Client: What is the target, and where does the binder sit?

Consultant: It is a tyrosine-specific protein phosphatase domain-containing protein from Alteromonas aestuariivivens, possibly just one domain of it. The site is mostly helical, with neighbouring loops and a strand near the N-terminus. All structures and binding changes here are computed predictions, not measurements.

Client: Here is the target: MNWISLGGGRICLGPPPFDVDVSWFSQNGISHIATVLGEHEQASEIRQLAAQANAEWLWVSYAHTGSASEGELMHLQQYVVELRQSLAEGAAIYLHCDNTRLRSQLLFYALCHYCGVPSASAYCLLHSIAARPANSVPRKELAWAAALGQSI

And the starting design, a 91-residue minibinder: NVEELNPFDAKVNPKKVEKLLKEYGLDVDLEEELSDEEYEEIAETLKEYFKEKAGIEVIAVLHFDENGELSIGVLGENAEEKVKALLKELQ

Folding the sequences together gives this model.
Amino acid sequence: MNWISLGGGRICLGPPPFDVDVSWFSQNGISHIATVLGEHEQASEIRQLAAQANAEWLWVSYAHTGSASEGELMHLQQYVVELRQSLAEGAAIYLHCDNTRLRSQLLFYALCHYCGVPSASAYCLLHSIAARPANSVPRKELAWAAALGQSI
Amino acid sequence: NVEELNPFDAKVNPKKVEKLLKEYGLDVDLEEELSDEEYEEIAETLKEYFKEKAGIEVIAVLHFDENGELSIGVLGENAEEKVKALLKELQ
């Protein structure tokens, strides 16, 4: 996993935590596991894994890509603020969604913009954190995520 | 421990970028909407250019802002110091 220094802390993107040895999280100093999954995607099982890893659990309840209802937008904005606050306190965040890794990349890109990173630089950070060329995240969805981070 | 890298970006002239890309065998029209595949090909070409001219490994990407202005974002160890003059040639 590739680490990015952001907002006073550090963050990485990774697969669903069940694909990672639980001891890895404590060995790498993970303070927060941030889960981007909808209510019907078994997010509560990740909460138990976070407790076993002695990590705080942040649940970003979001099941879509590149779109959101008005209520979902408000909640997404609140989650982005919470992630930045955790980073400002020195958090080491493991950010994930499902195996597509699409939602976590969109949320990371929004977070970069909320932190004041210029878009071209944020796009470079996205390429770096994804550990290889960013998964095929459509440019329209990236523009949506940038606007989300900038609107806070 | 995690290695800290700081990205930077510079506005660039699309015509000069097209010329550079063509010298590397990539013929693209930056005034047209680029496919995701074209963006990846351009990123690979820019990475090759900076490695050849500055001797460093970087991530380098194109980005158009909301006004249609083109920038190159760069990320790499000591990259700003090492590629600054090359980016100025593209402005």

Does I to V at position 59 make this binder stickier?

Consultant: No, it is predicted to be about equally sticky. This binder strand residue trades contact with the target's S128 for C124 and keeps H127, so the shorter side chain seems to serve as well. The starting design remains the running best.

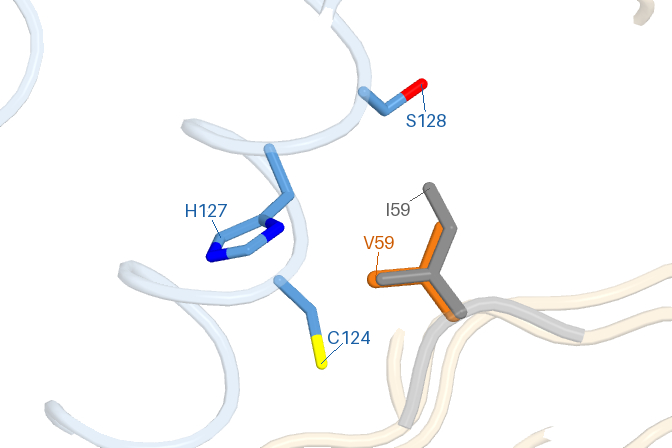
Position 59, with the old I in gray, the new V in orange and target C124, H127 and S128 in blue. Dashes in these pictures mark polar contacts in a single prediction; the description keeps to bonds found in a majority of the models.

Client: Tell me plainly whether H to L at position 63 with N to L at position 78 helps or harms.

Consultant: It harms predicted binding badly, leaving no reliable pose. Binder H63 rests on target S119 and A120, while N78 has no steady contact. Losing a polar group beside S119 may matter, but the replacements cannot be separated.

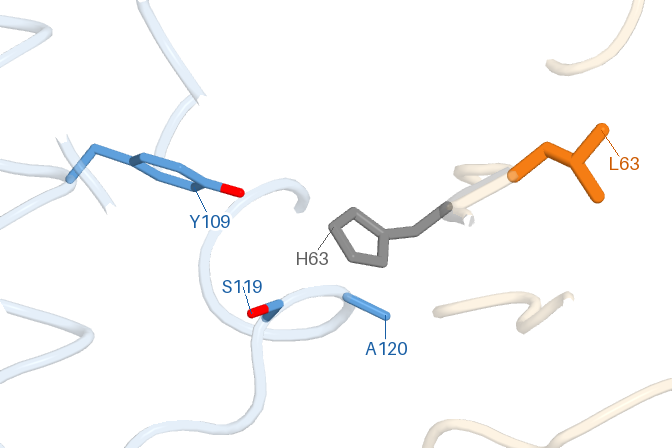
H to L at position 63, near target Y109, S119 and A120.

Client: True or false: P to Q at position 7 with Y to Q at position 39 would outperform the running best.

Consultant: False, it is predicted to fall far short, without a dependable fit. Binder P7 lies against target S121 and L125, and Y39 against R139. Flexible, polar glutamines may replace those rings poorly.

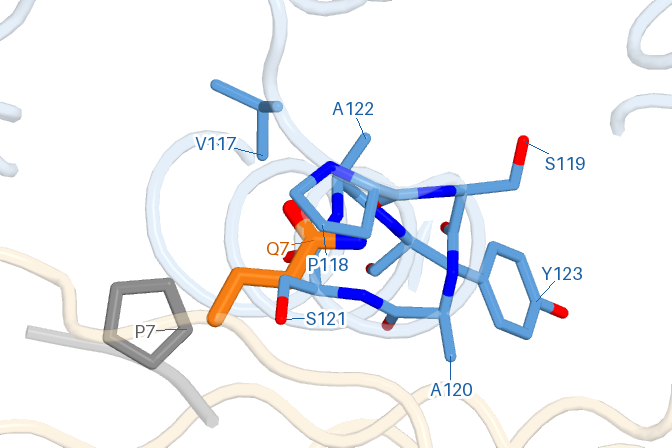
P to Q at position 7, overlaid on the earlier pose near target S121.

Client: Assume F to E at position 8. Is binding predicted to drop?

Consultant: Yes, steeply, with no convincing pose. Binder F8 only grazes target S121, so its contacts don't explain this. The ring may support the binder's own fold.

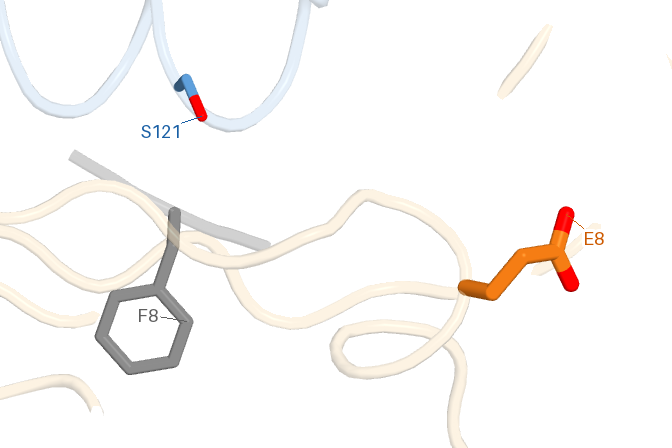
F to E at position 8, overlaid on the earlier pose beside target S121.

Client: Do D to E at position 9 and G to A at position 73 make it stickier?

Consultant: Yes, much stickier in the model, and this mutant becomes the running best. Like D9, the longer E9 touches target A120 and hydrogen-bonds to S121, but it adds a bond to that residue's backbone. A73 sets a methyl against A120 and C124, which glycine only brushed. Binder P7 gains target C124 and H63 gains Y123, while V2 loses R10 and L75 loosens from C124 and L125. Either replacement, or both, could be responsible.

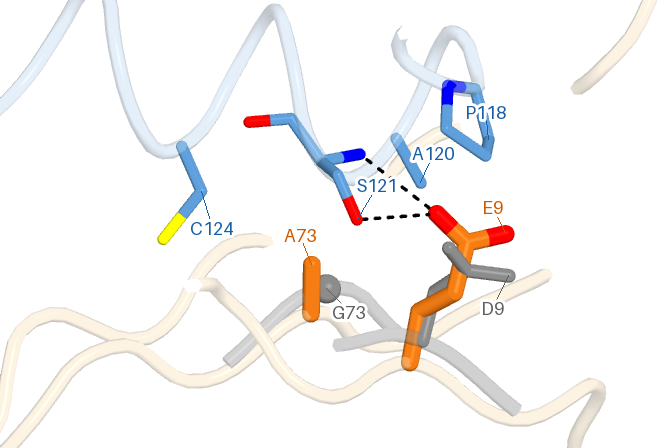
D to E at position 9 and G to A at position 73, with target A120, S121 and C124.

Client: Does E to F at position 9 with V to R at position 74 help or harm?

Consultant: It harms predicted binding severely, and no credible pose emerges. Phenylalanine cannot make E9's hydrogen bonds to target S121. Binder V74 hardly reaches target C124, but a charged arginine there could disturb the fold.

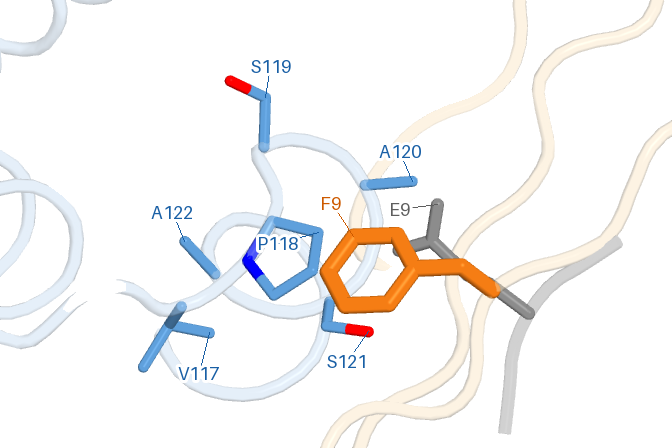
E to F at position 9, overlaid on the earlier pose near target A120 and S121.

Client: True or false: E to R at position 4 with L to Y at position 62 would outperform the running best.

Consultant: False, it is expected to do far worse, with its placement unresolved. Binder E4 touches target S5, and L62 skims Y123. Reversed charge or added bulk could be at fault, but such light contacts don't settle it.

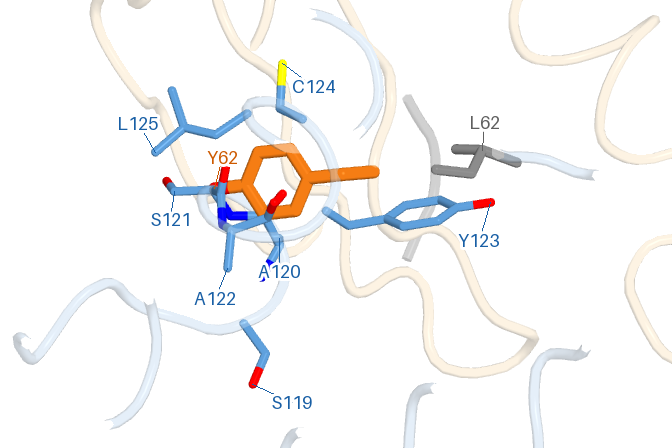
L to Y at position 62, overlaid on the earlier pose near target Y123.

Client: Assume E to Q at position 40. Is binding predicted to drop?

Consultant: No, it is predicted to stay about level, so the running best stands. Binder E40 grazes target P133 and N135. Q40 settles against N135, while binder E4 loses target S5. The charge seems dispensable here.

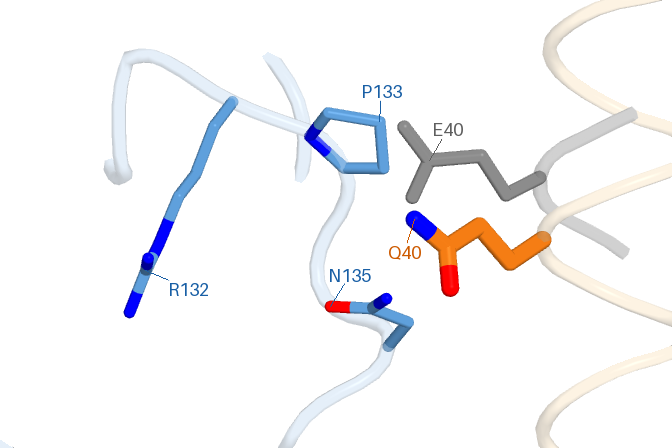
E to Q at position 40, near target P133 and N135.

Client: Does E to L at position 9 make it stickier?

Consultant: No, far less sticky by prediction, with no trustworthy pose. Leucine could still cover target A120 but cannot hydrogen-bond to S121. As the only replacement, it suggests that this position needs its polar tip.

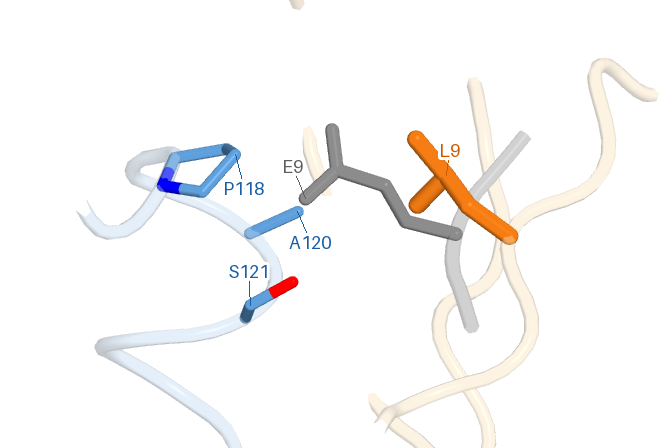
E to L at position 9, near target P118, A120 and S121.

Client: Does E to L at position 40 with F to Y at position 64 help or harm?

Consultant: It harms modelled binding greatly, and the pose becomes uncertain. Binder E40 only brushes target P133 and N135, as F64 does R139, so lost contacts explain little.

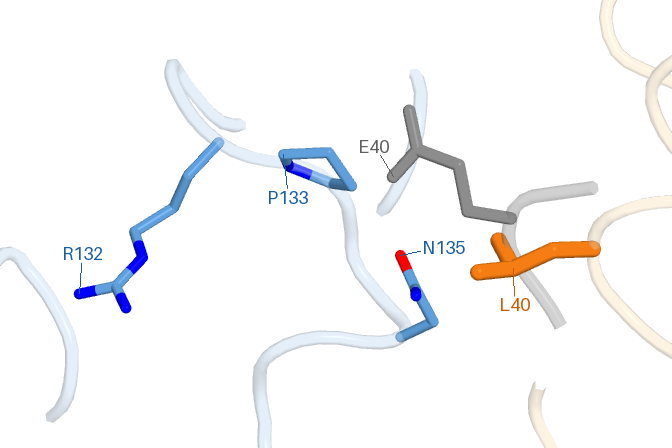
E to L at position 40, near target R132, P133 and N135.

Client: True or false: E to H at position 3 would outperform the running best.

Consultant: True, it is predicted to outperform it, and it carries forward. Binder E3 has no steady contact. H3 lies against target W3 and I4 and makes backbone-to-backbone hydrogen bonds with W3 and S5, though binder E4 loses S5. The ring may help the two strands pair.

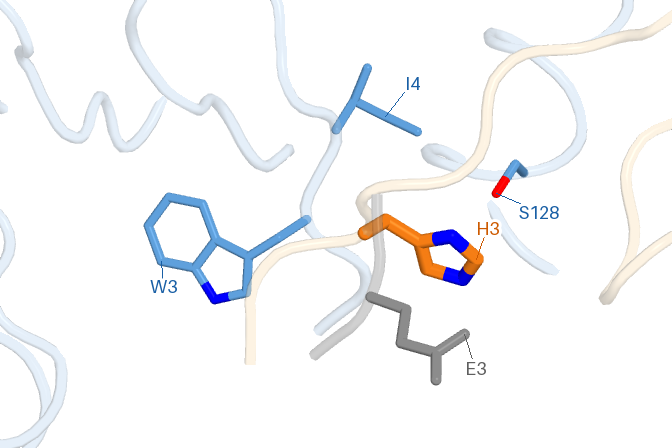
E to H at position 3 near target W3 and I4, with the old binder laid onto the new pose.

Client: Assume H to I at position 3 and H to D at position 63. Is binding predicted to drop?

Consultant: Yes, sharply, with no reliable fit. The mutant gives up one ring against target W3 and I4, and another against S119, A120 and Y123. This pair alone cannot show which replacement costs more.

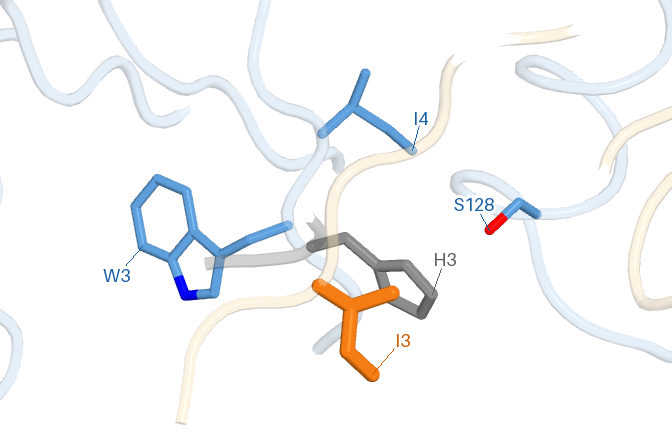
H to I at position 3, overlaid on the earlier pose near target W3 and I4.

Client: Do N to I at position 1 and L to Q at position 75 make it stickier?

Consultant: No, the prediction is much less sticky, without a settled pose. Binder N1 skims target W3, and L75 skims C124, L125 and S128. Glutamine might unsettle the binder's hydrophobic packing, but the contacts offer no clear cause.

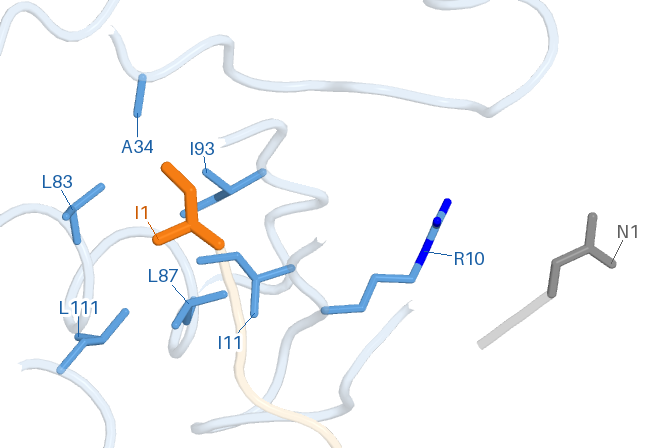
N to I at position 1, overlaid on the earlier pose with target residues including R10 and I11.

Client: Does I to V at position 59 with H to D at position 63 help or harm?

Consultant: It helps predicted binding, giving a new running best. V59 keeps target H127 and S128 and adds C124. D63 still touches A120 and Y123, but now hydrogen-bonds to S119 and forms a salt bridge with R139. Binder D36 also gains target P138. V59 alone made little difference earlier, so the aspartate plausibly contributes, though it is never tried alone. That also casts suspicion on I3 in the earlier pairing.

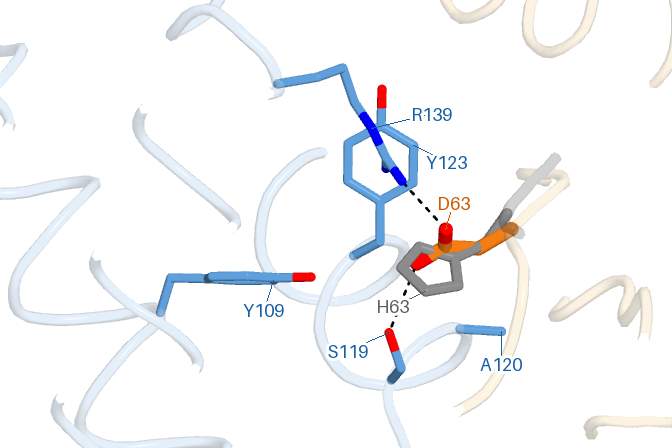
H to D at position 63, with target S119, A120, Y123 and R139.

Client: True or false: N to V at position 1 with Y to V at position 39 would outperform the running best.

Consultant: False, it is predicted to underperform by a wide margin. Unlike N1, binder V1 brushes target M1, N2 and W3. V39 keeps R139 and adds Y123, so the contacts don't explain the loss. Perhaps valine covers arginine less well than a flat ring does.

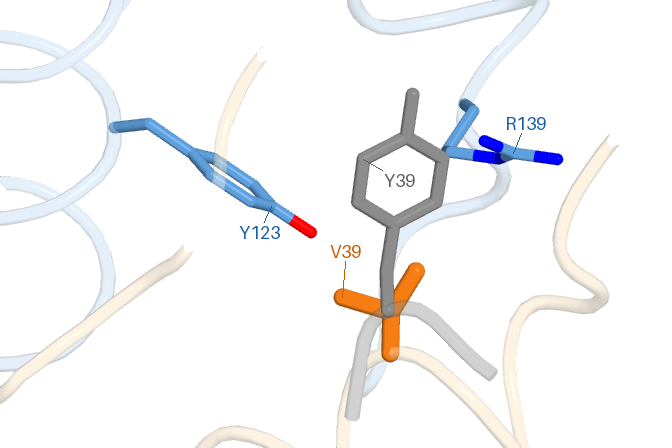
Y to V at position 39, with target Y123 and R139.

Client: Assume N to V at position 1 and A to R at position 73. Is binding predicted to drop?

Consultant: Yes, heavily, with no convincing pose. Binder A73 sits close against target A120 and C124, probably leaving no room for arginine. N1 has no steady contact, but V1 appears in the previous mutant too and may share the blame.

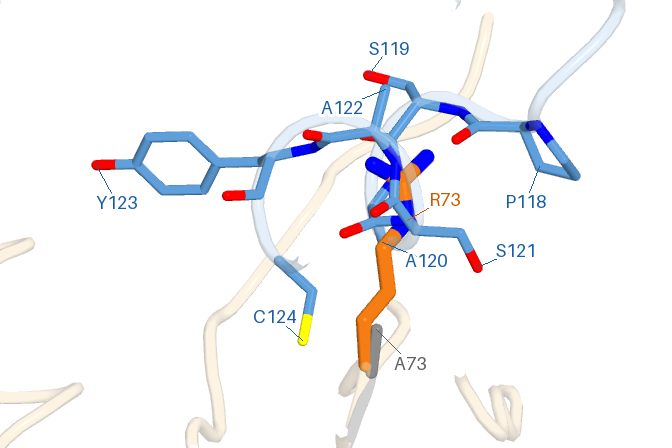
A to R at position 73, overlaid on the earlier pose near target A120 and C124.

Client: Do E to G at position 9 and V to F at position 61 make it stickier?

Consultant: No, far less sticky in the model, with no dependable placement. Glycine removes the side chain that bonds to target S121, and phenylalanine may crowd Y123, C124 and H127, where binder V61 fits.

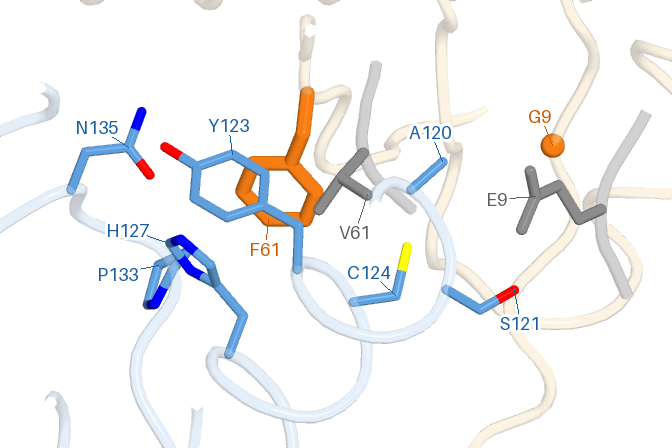
E to G at position 9 and V to F at position 61, with target A120, S121, Y123, C124 and H127.

Client: Which design is best overall?

Consultant: The one carrying H3, E9, V59, D63 and A73. It is predicted to bind far better than the start, with a confidently modelled interface.

Its sequence is: NVHELNPFEAKVNPKKVEKLLKEYGLDVDLEEELSDEEYEEIAETLKEYFKEKAGIEVVAVLDFDENGELSIAVLGENAEEKVKALLKELQ

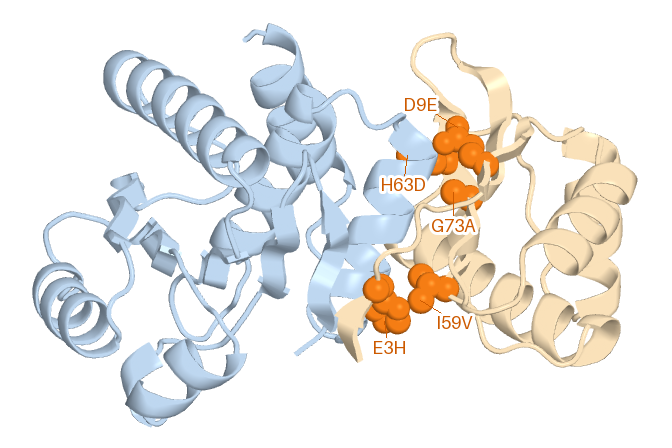
The final complex, with the target pale blue, the binder pale orange and the changed side chains as orange spheres.

Client: What does this target want from a binder?

Consultant: The predictions favor compact nonpolar side chains along the target helix from A120 to S128, supplied by binder P7, V59, V61 and A73. Around them they favor polar partners: E9 for target S121, and D63 for S119 and R139. Binder D36 and Y39 also meet R139, and E40 hydrogen-bonds to H127 in the final model. Histidine is favored at position 3, although its strand pairing is not among the final model's steady contacts.

They argue against leucine at position 9 and glutamate at position 8. Less certainly, since these come in pairs, they discourage bulk at positions 61 and 73, leucine at 63, and losing the rings at 3, 7 and 39.